# Reading the interface of a nanobody designed against a UPF0033 domain protein

The target is a UPF0033 domain-containing protein from Alphaproteobacteria: MTEKSVSLRGLKCPLPALKTRKLLAGLAAGDTLTIECTDPLAAIDIPNLLRETGDTLDSSAKDGGVLTFTIRKR

The starting binder is a nanobody (VHH): EVQLVESGGRLVRTGGSLRLSCAASGFTISTFLMGWFRQAPGKEREVVAAIGPSGDATWHADSVKGRFTISRDNAKNTVYLQMNSLKPEDTAVYYCAAFRYDLRSDEAYAYWGQGTQVTVSS

Here is the predicted structure of the unmutated complex.
């Protein structure tokens, strides 16, 4: 199982969702992706993307201006 | 032709209320994340509020939380921003924007309006 972390800081909607989708496409089922976002719209964009792809949002956190999502590939 | 047209911006006094509308044409907003942004003179554009395609998920900036409410009416192809308890700090050009990421085509869409001026006087 692969665990991958990628910074998407500075990217603005809809680019965090686009990049996350591309990163997930390169992962196998059960792999984990952690992303960091600074666009507050990621709080809507990322969960919405995952609802469409069927991947699981394992956790999300906000610390200062940074949103962190941990996603498990389905 | 894709268009977003904001309306309702005007001069209001501190403590007043204002409702902005954003009418979309050339596309339907029902599958788009809709957002309101603002830009004050000499400052960068900032996101004020956003609402997901179904209307179930909303987000509001801390600076406007409790005072501003985003809503959408997909049947009218329109998004709104209700602004209450206005402060001079809320003075800005307000922009409507629409965003969508299409999984099937792997394409991202972003549409912007031309803006409407809101001025809050003391």
């Amino acid at each position: 199982m692969t665990e991958k972390s990628v910074s998407l800081r500075g990217l603005k909607c809809p680019l965090p969702a686009l990049k996350t989708r591309k990163l997930l496409a390169g992962l196998a089922a059960g792999d984990t992706l952690t992303i960091e976002c600074t666009d507050p719209l990621a709080a809507i964009d990322i969960p919405n993307l995952l609802r469409e792809t069927g991947d699981t949002l394992d956790s999300s956190a906000k610390d200062g201006g940074v949103l962190t999502f941990t996603i498990r590939k389905r | 032709e894709v268009q977003l047209v904001e309306s309702g911006g005007r001069l209001v006094r501190t403590g007043g209320s204002l409702r902005l509308s954003c009418a979309a044409s050339g596309f339907t907003i029902s599958t788009f994340l809709m957002g309101w942004f603002r830009q004050a003179p000499g400052k960068e554009r900032e996101v004020v509020a956003a609402i997901g395609p179904s209307g179930d998920a909303t987000w509001h900036a801390d600076s406007v939380k409790g005072r501003f409410t985003i809503s959408r009416d997909n049947a009218k192809n329109t998004v709104y921003l209700q602004m209450n308890s206005l402060k001079p700090e809320d003075t800005a050009v307000y922009y409507c924007a629409a965003f969508r990421y299409d999984l099937r085509s792997d394409e991202a869409y972003a549409y912007w309006g031309q803006g409407t001026q809101v001025t809050v006087s003391s």

The site is mostly helical. A target loop carrying Lys12, Cys13 and Pro14 leads into a helix that presents Leu15, Ala17, Leu18, Arg21 and Lys22. A second helical stretch supplies the hydrophobic Pro40, Leu41, Ile44, Pro47 and Leu49, interspersed with the polar Asp45, Asn48, Arg51 and Glu52.

All structures and binding effects here are computational estimates that have not been checked by experiment. Each candidate makes one mutation in the baseline, meaning the best binder so far. Residues are numbered sequentially along each chain, without an antibody numbering scheme.

## Candidate 1: Ala110→Arg

Ala110, in the binder's CDR3, only grazes target Pro14. With arginine here, predicted binding is stronger, and this candidate becomes the baseline.

Arg110 hydrogen-bonds to the backbone of target Lys12 and Cys13 and rests against Pro14 and Leu15. The likely benefit is a long side chain that brings several hydrogen-bond donors to a loop that alanine can hardly reach.

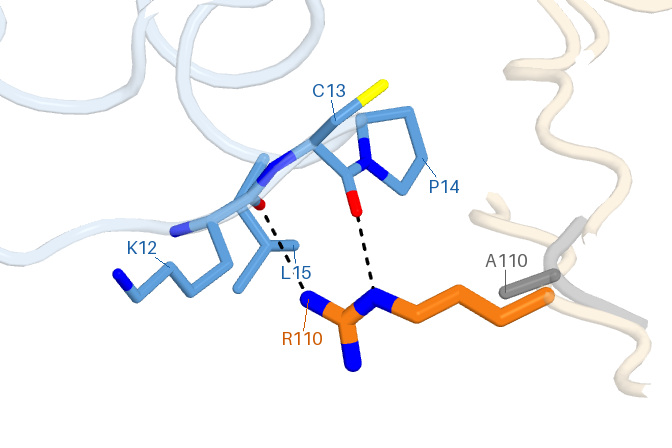
Ala110→Arg, with the old side chain in gray, the new one in orange, and target Lys12, Cys13, Pro14 and Leu15 in blue. These views use one predicted model apiece and draw its polar contacts as dashes; the text goes by what most predictions agree on, which may be fewer bonds.

## Candidate 2: Phe99→Tyr

Phe99 in CDR3 sits against target Cys13, Pro14 and Leu41. Adding a hydroxyl weakens predicted binding, so phenylalanine stays.

Tyrosine keeps Cys13 and Leu41 but loses Pro14, as does binder Tyr101. A polar tip probably shifts the ring within this largely nonpolar patch.

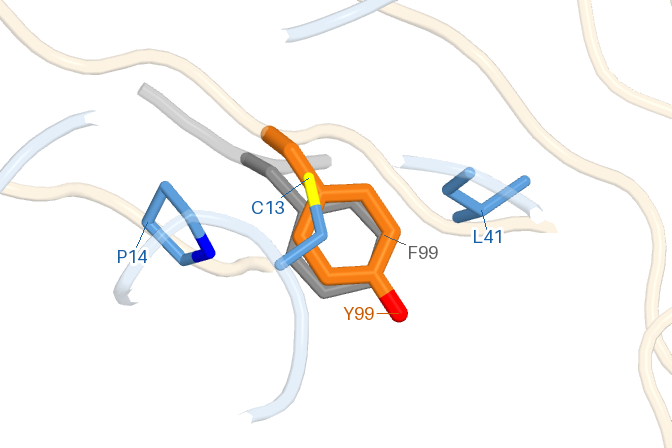
Phe99→Tyr beside target Cys13, Pro14 and Leu41.

## Candidate 3: Arg110→Trp

Tryptophan replaces the arginine that bonds to the backbone of target Lys12 and Cys13. Predicted binding is much weaker, and the mutation is dropped.

The modeled placement is too uncertain for contacts to be read. A rigid indole plausibly cannot reproduce arginine's flexible reach and multiple donors.

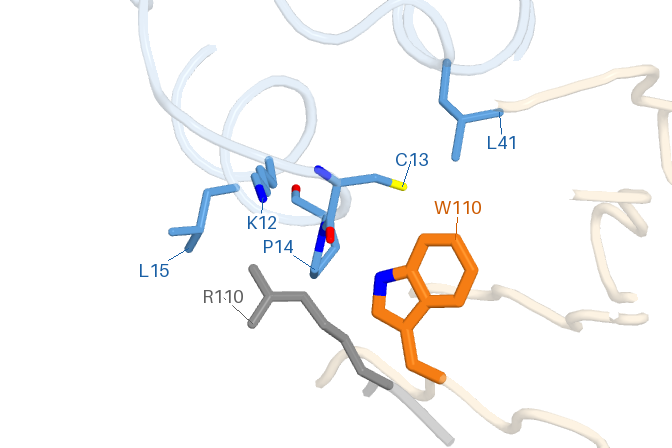
Arg110→Trp with target Lys12, Cys13, Pro14, Leu15 and Leu41.

## Candidate 4: Ala108→Phe

Ala108 in CDR3 lies against target Pro14. The phenylalanine version has weaker predicted binding, leaving the baseline as it is.

The ring reaches target Leu15 and Leu18 as well as Pro14, but binder Phe99 comes off Pro14 and binder Asp106 loses its packing against target Lys22. The extra bulk seems to gain surface at its neighbors' expense.

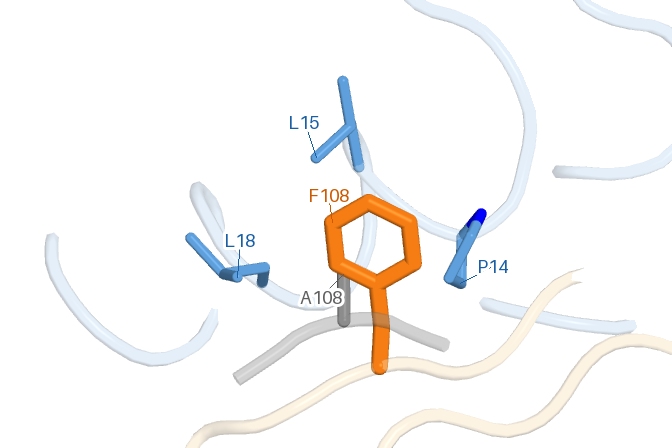
Ala108→Phe near target Pro14, Leu15 and Leu18.

## Candidate 5: Arg100→Ser

Arg100 in CDR3 makes only glancing contact with target Pro14. Serine strengthens predicted binding and joins Arg110 in the baseline.

Ser100 is just as peripheral, so the effect is probably indirect. Binder Tyr101 gains packing and a hydrogen bond with target Arg21, and binder Leu33 reaches target Cys13, although other contacts go, including that of binder Phe99 with target Leu41. Removing a large charged side chain may let CDR3 settle differently.

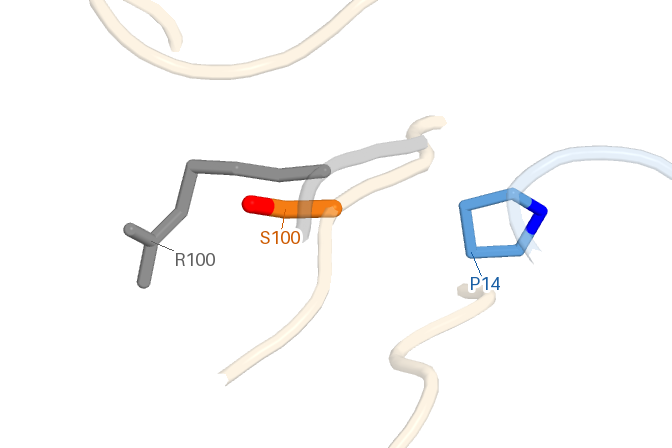
Arg100→Ser next to target Pro14.

## Candidate 6: Arg110→Lys

In this baseline, Arg110 bonds to the backbone of target Lys12 and Cys13 and leans on Pro14. Lysine keeps the positive charge. Predicted binding comes out much weaker, so arginine remains.

Of those contacts, only the Cys13 bond survives, and binder Tyr101 also lets go of target Arg21. Charge alone appears insufficient: arginine's broad guanidinium group can span neighboring backbone acceptors more readily than a single amine.

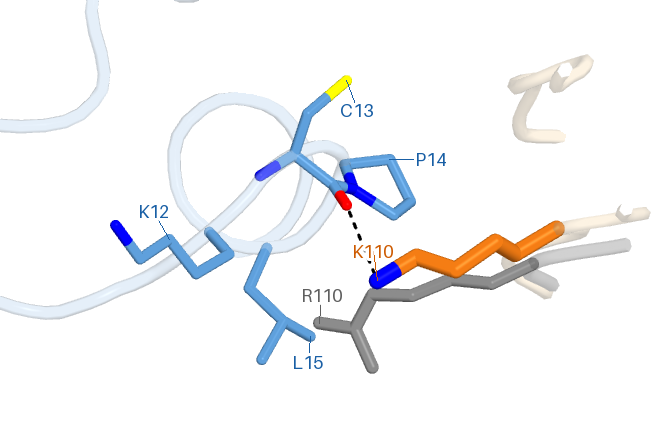
Arg110→Lys alongside target Lys12, Cys13, Pro14 and Leu15.

## Candidate 7: Phe99→Leu

Phe99 now contacts target Cys13 and Pro14. Swapping it for leucine makes predicted binding much weaker, and the baseline stands.

Leu99 holds only Cys13, while binder Arg110 loses its bond to target Lys12. Leucine is hydrophobic too, which suggests that the ring's size and flat shape matter here.

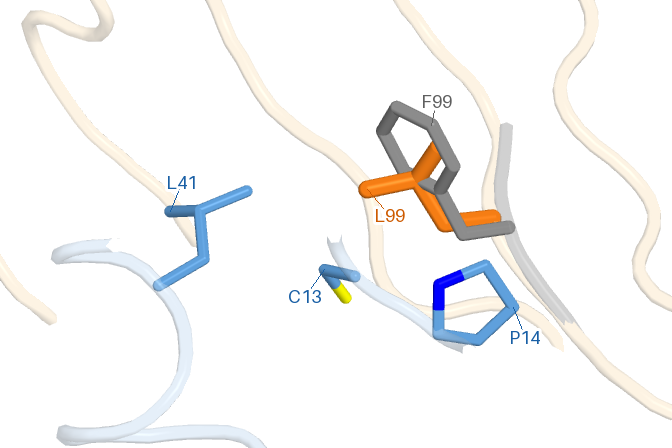
Phe99→Leu with target Cys13, Pro14 and Leu41.

## Candidate 8: Arg110→Gln

Glutamine offers a neutral amide where Arg110 engages target Lys12, Cys13 and Pro14. The result is much weaker predicted binding, and arginine is kept.

Gln110 bonds only to the Cys13 backbone. As with lysine, one attachment point seems a poor substitute for arginine's wider hold.

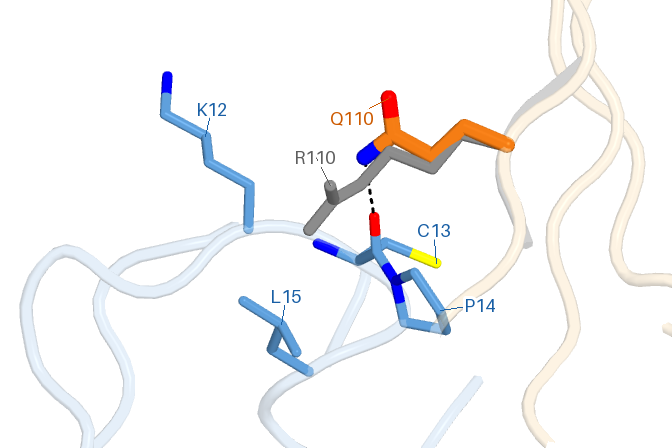
Arg110→Gln near target Lys12, Cys13, Pro14 and Leu15.

## Candidate 9: Arg110→Asp

This mutation reverses the charge of the residue bonded to the backbone of target Lys12 and Cys13. Predicted binding weakens, and the candidate is set aside.

Asp110 makes no lasting target contact, as might be expected of a short side chain with no donor for backbone carbonyls. The contacts do not explain why it costs less than lysine or glutamine.

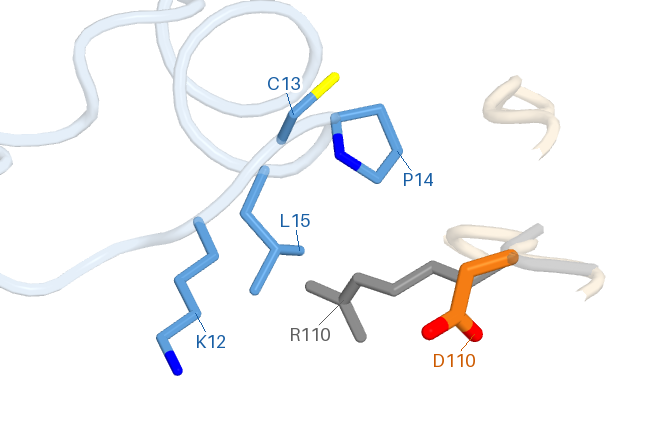
Arg110→Asp with target Lys12, Cys13, Pro14 and Leu15.

## Candidate 10: Tyr101→Leu

Tyr101 in CDR3 lies across target Pro14, Ala17, Leu18 and Arg21, and hydrogen-bonds to Arg21. With leucine, predicted binding is weaker, so tyrosine stays.

Leu101 covers only Ala17 and Leu18. Nearby, binder Asp106 switches its salt bridge from target Lys22 to Arg21. Reduced coverage of the target is a plausible cause.

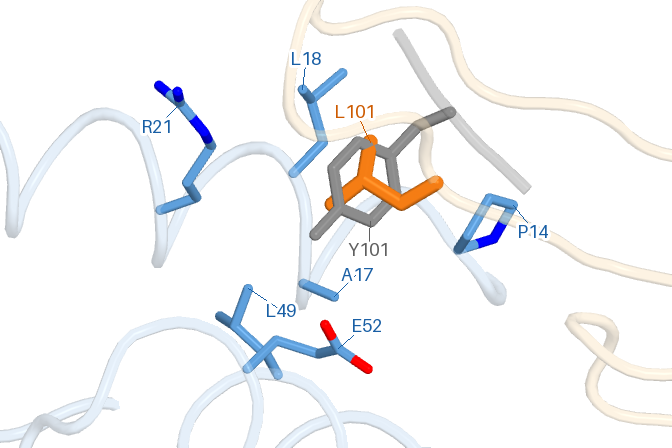
Tyr101→Leu among target Pro14, Ala17, Leu18, Arg21, Leu49 and Glu52.

## Candidate 11: Phe99→Val

Valine puts a small, branched side chain where Phe99 meets target Cys13 and Pro14. Predicted binding is far weaker, and the baseline is unchanged.

No reliable binding arrangement emerges. Valine may simply be too short to fill the space the ring occupies.

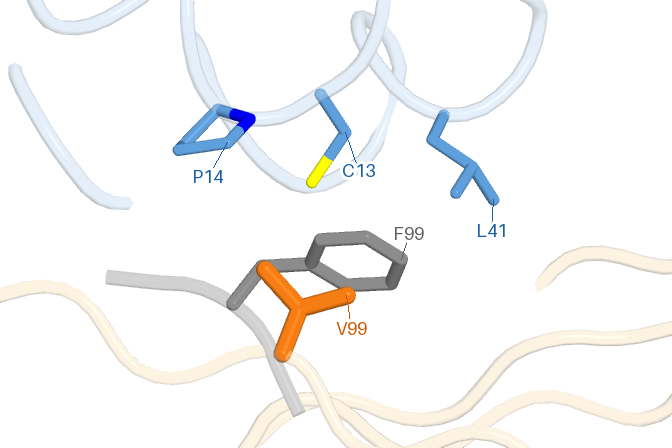
Phe99→Val shown with target Cys13, Pro14 and Leu41.

## Candidate 12: Phe99→Trp

Here the ring against target Cys13 and Pro14 grows into an indole. Predicted binding weakens sharply, and Phe99 is retained.

Trp99 touches target Cys13 and Leu41 and hydrogen-bonds to Asp45, but it misses Pro14. Binder Trp59 also loses target Ile44. The larger ring apparently rearranges the interface at a cost that the new bond cannot repay.

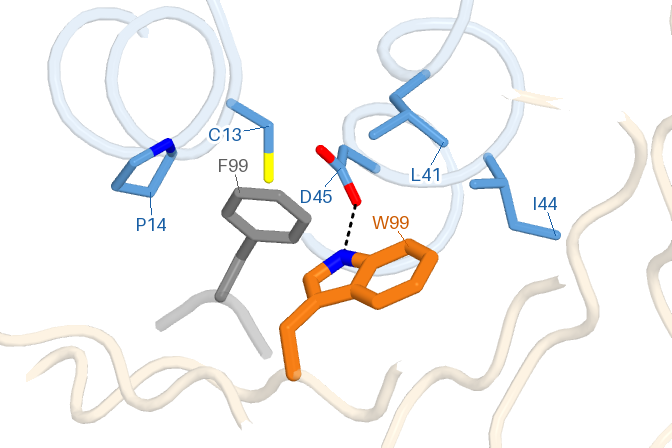
Phe99→Trp among target Cys13, Pro14, Leu41, Ile44 and Asp45.

## Candidate 13: Ala108→Gly

Glycine removes the methyl group from Ala108, which rests on target Pro14. This gives much weaker predicted binding, so alanine stays.

Gly108 only brushes target Pro14 and Leu18, and binder Phe99 loses Pro14, as it does with Phe108. Alanine may be the size that keeps its neighbors seated, and glycine could also make the loop more flexible.

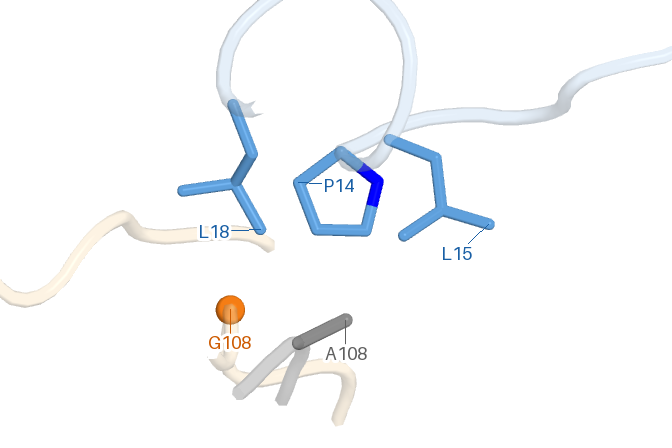
Ala108→Gly beside target Pro14, Leu15 and Leu18.

## Candidate 14: Tyr101→Ile

Isoleucine replaces the tyrosine spanning target Pro14, Ala17, Leu18 and Arg21. Predicted binding is about the same, and the baseline keeps Tyr101.

Ile101 gives up Arg21 but holds Ala17, Leu18 and, unlike leucine, Pro14. That contact may be what separates the two isomers. With either one, binder Leu103 forms a backbone hydrogen bond with target Arg21, perhaps offsetting the loss of tyrosine's bond.

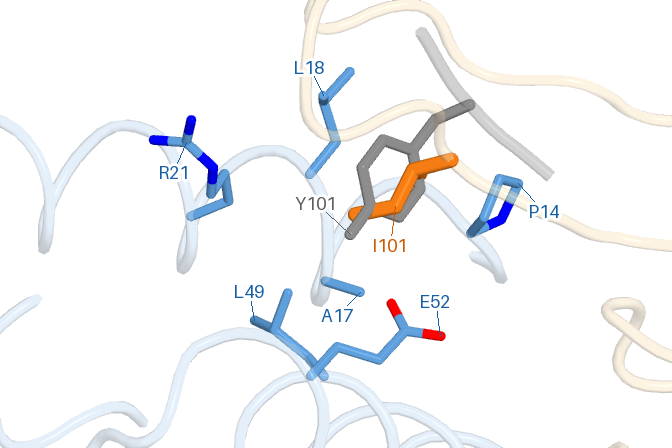
Tyr101→Ile with target Pro14, Ala17, Leu18, Arg21, Leu49 and Glu52.

## Candidate 15: Ala57→Leu

Ala57 in CDR2 is scarcely in contact with target Ile44 and Arg51. Predicted binding is stronger with leucine, which is carried into the baseline.

Leu57 settles against target Pro47 and Asn48. Target Arg51 also gains a hydrogen bond with binder Ser54 and a salt bridge with binder Asp56. Leucine likely fills a gap and helps position CDR2 for these polar contacts.

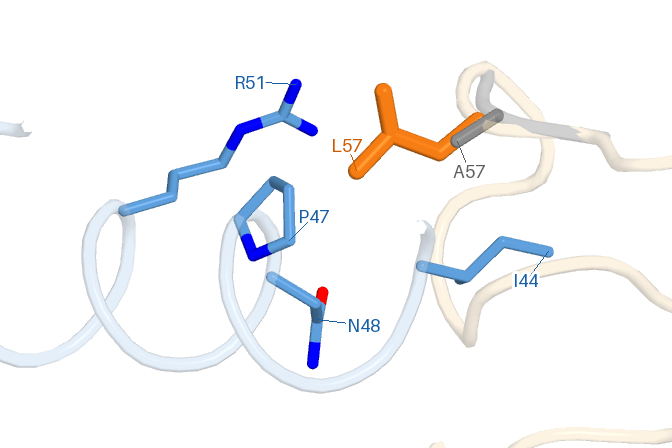
Ala57→Leu near target Ile44, Pro47, Asn48 and Arg51.

## Candidate 16: Leu57→Asn

Asparagine is a polar residue of similar size to the leucine lying on target Pro47 and Asn48. The exchange weakens predicted binding, so Leu57 remains.

Asn57 touches target Ile44 and hydrogen-bonds to Asn48 and Arg51, but binder Ser54 and Asp56 lose their links to Arg51. The new bonds probably fail to cover those losses and the cost of removing water from an amide.

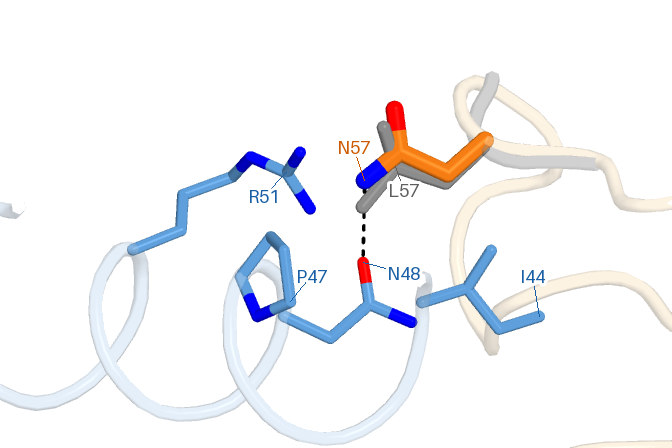
Leu57→Asn beside target Ile44, Pro47, Asn48 and Arg51.

## Candidate 17: Arg110→Lys

Lysine is tried again, now with Leu57 present and with Arg110 still engaging target Lys12, Cys13 and Pro14. Predicted binding is weaker, and arginine stays.

This time Lys110 only skims Lys12 and Cys13. Lost backbone bonding is again the likely cause, though the contacts leave unexplained why the penalty is smaller than before.

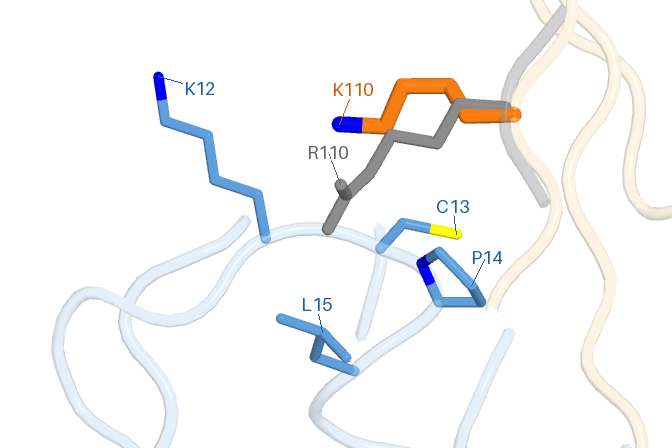
Arg110→Lys with target Lys12, Cys13, Pro14 and Leu15.

## The final design: Ala57→Leu, Arg100→Ser and Ala110→Arg

Candidate 15 is the best overall, with much stronger predicted binding than the starting nanobody and a confidently modeled interface.

Its sequence is: EVQLVESGGRLVRTGGSLRLSCAASGFTISTFLMGWFRQAPGKEREVVAAIGPSGDLTWHADSVKGRFTISRDNAKNTVYLQMNSLKPEDTAVYYCAAFSYDLRSDEAYRYWGQGTQVTVSS

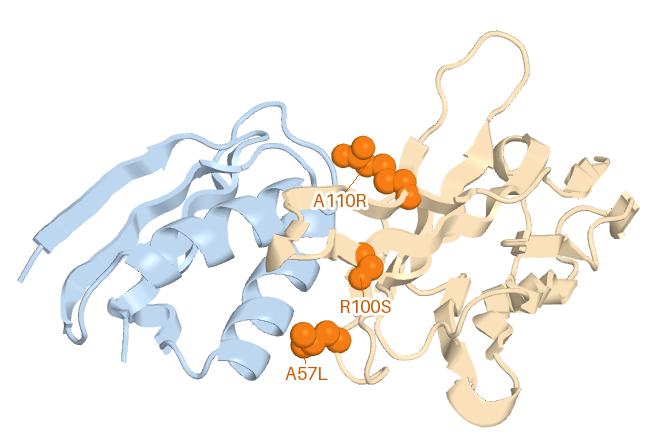
The whole final complex, with the target in pale blue, the binder in pale orange, and binder side chains Leu57, Ser100 and Arg110 as orange spheres.

## What this target wants from a binder

The predictions favor a CDR3 fitted closely around the target's Lys12–Pro14 loop. That means arginine at binder position 110 for backbone hydrogen bonds, phenylalanine at 99 against Cys13 and Pro14, and a compact alanine at 108. Position 101 accepts tyrosine or isoleucine, both of which cover target Pro14, Ala17 and Leu18, while the peripheral position 100 does better with serine than arginine. Binder Leu103 and Asp106 extend this edge to target Arg21 and Lys22.

On the other helical stretch, the models favor hydrophobic leucine at binder position 57, with Ser54 and Asp56 engaging target Arg51. Binder Leu33, Val47, Ala50 and Trp59 cover the target's Pro40, Leu41 and Ile44 patch, although no candidate tests them directly.

The predictions argue against replacing Arg110 or Phe99, even conservatively, against glycine or a bulky ring at 108, and against leucine at 101. They also disfavor gaining a hydrogen bond at the price of neighboring contacts, as happens with Trp99 and Asn57.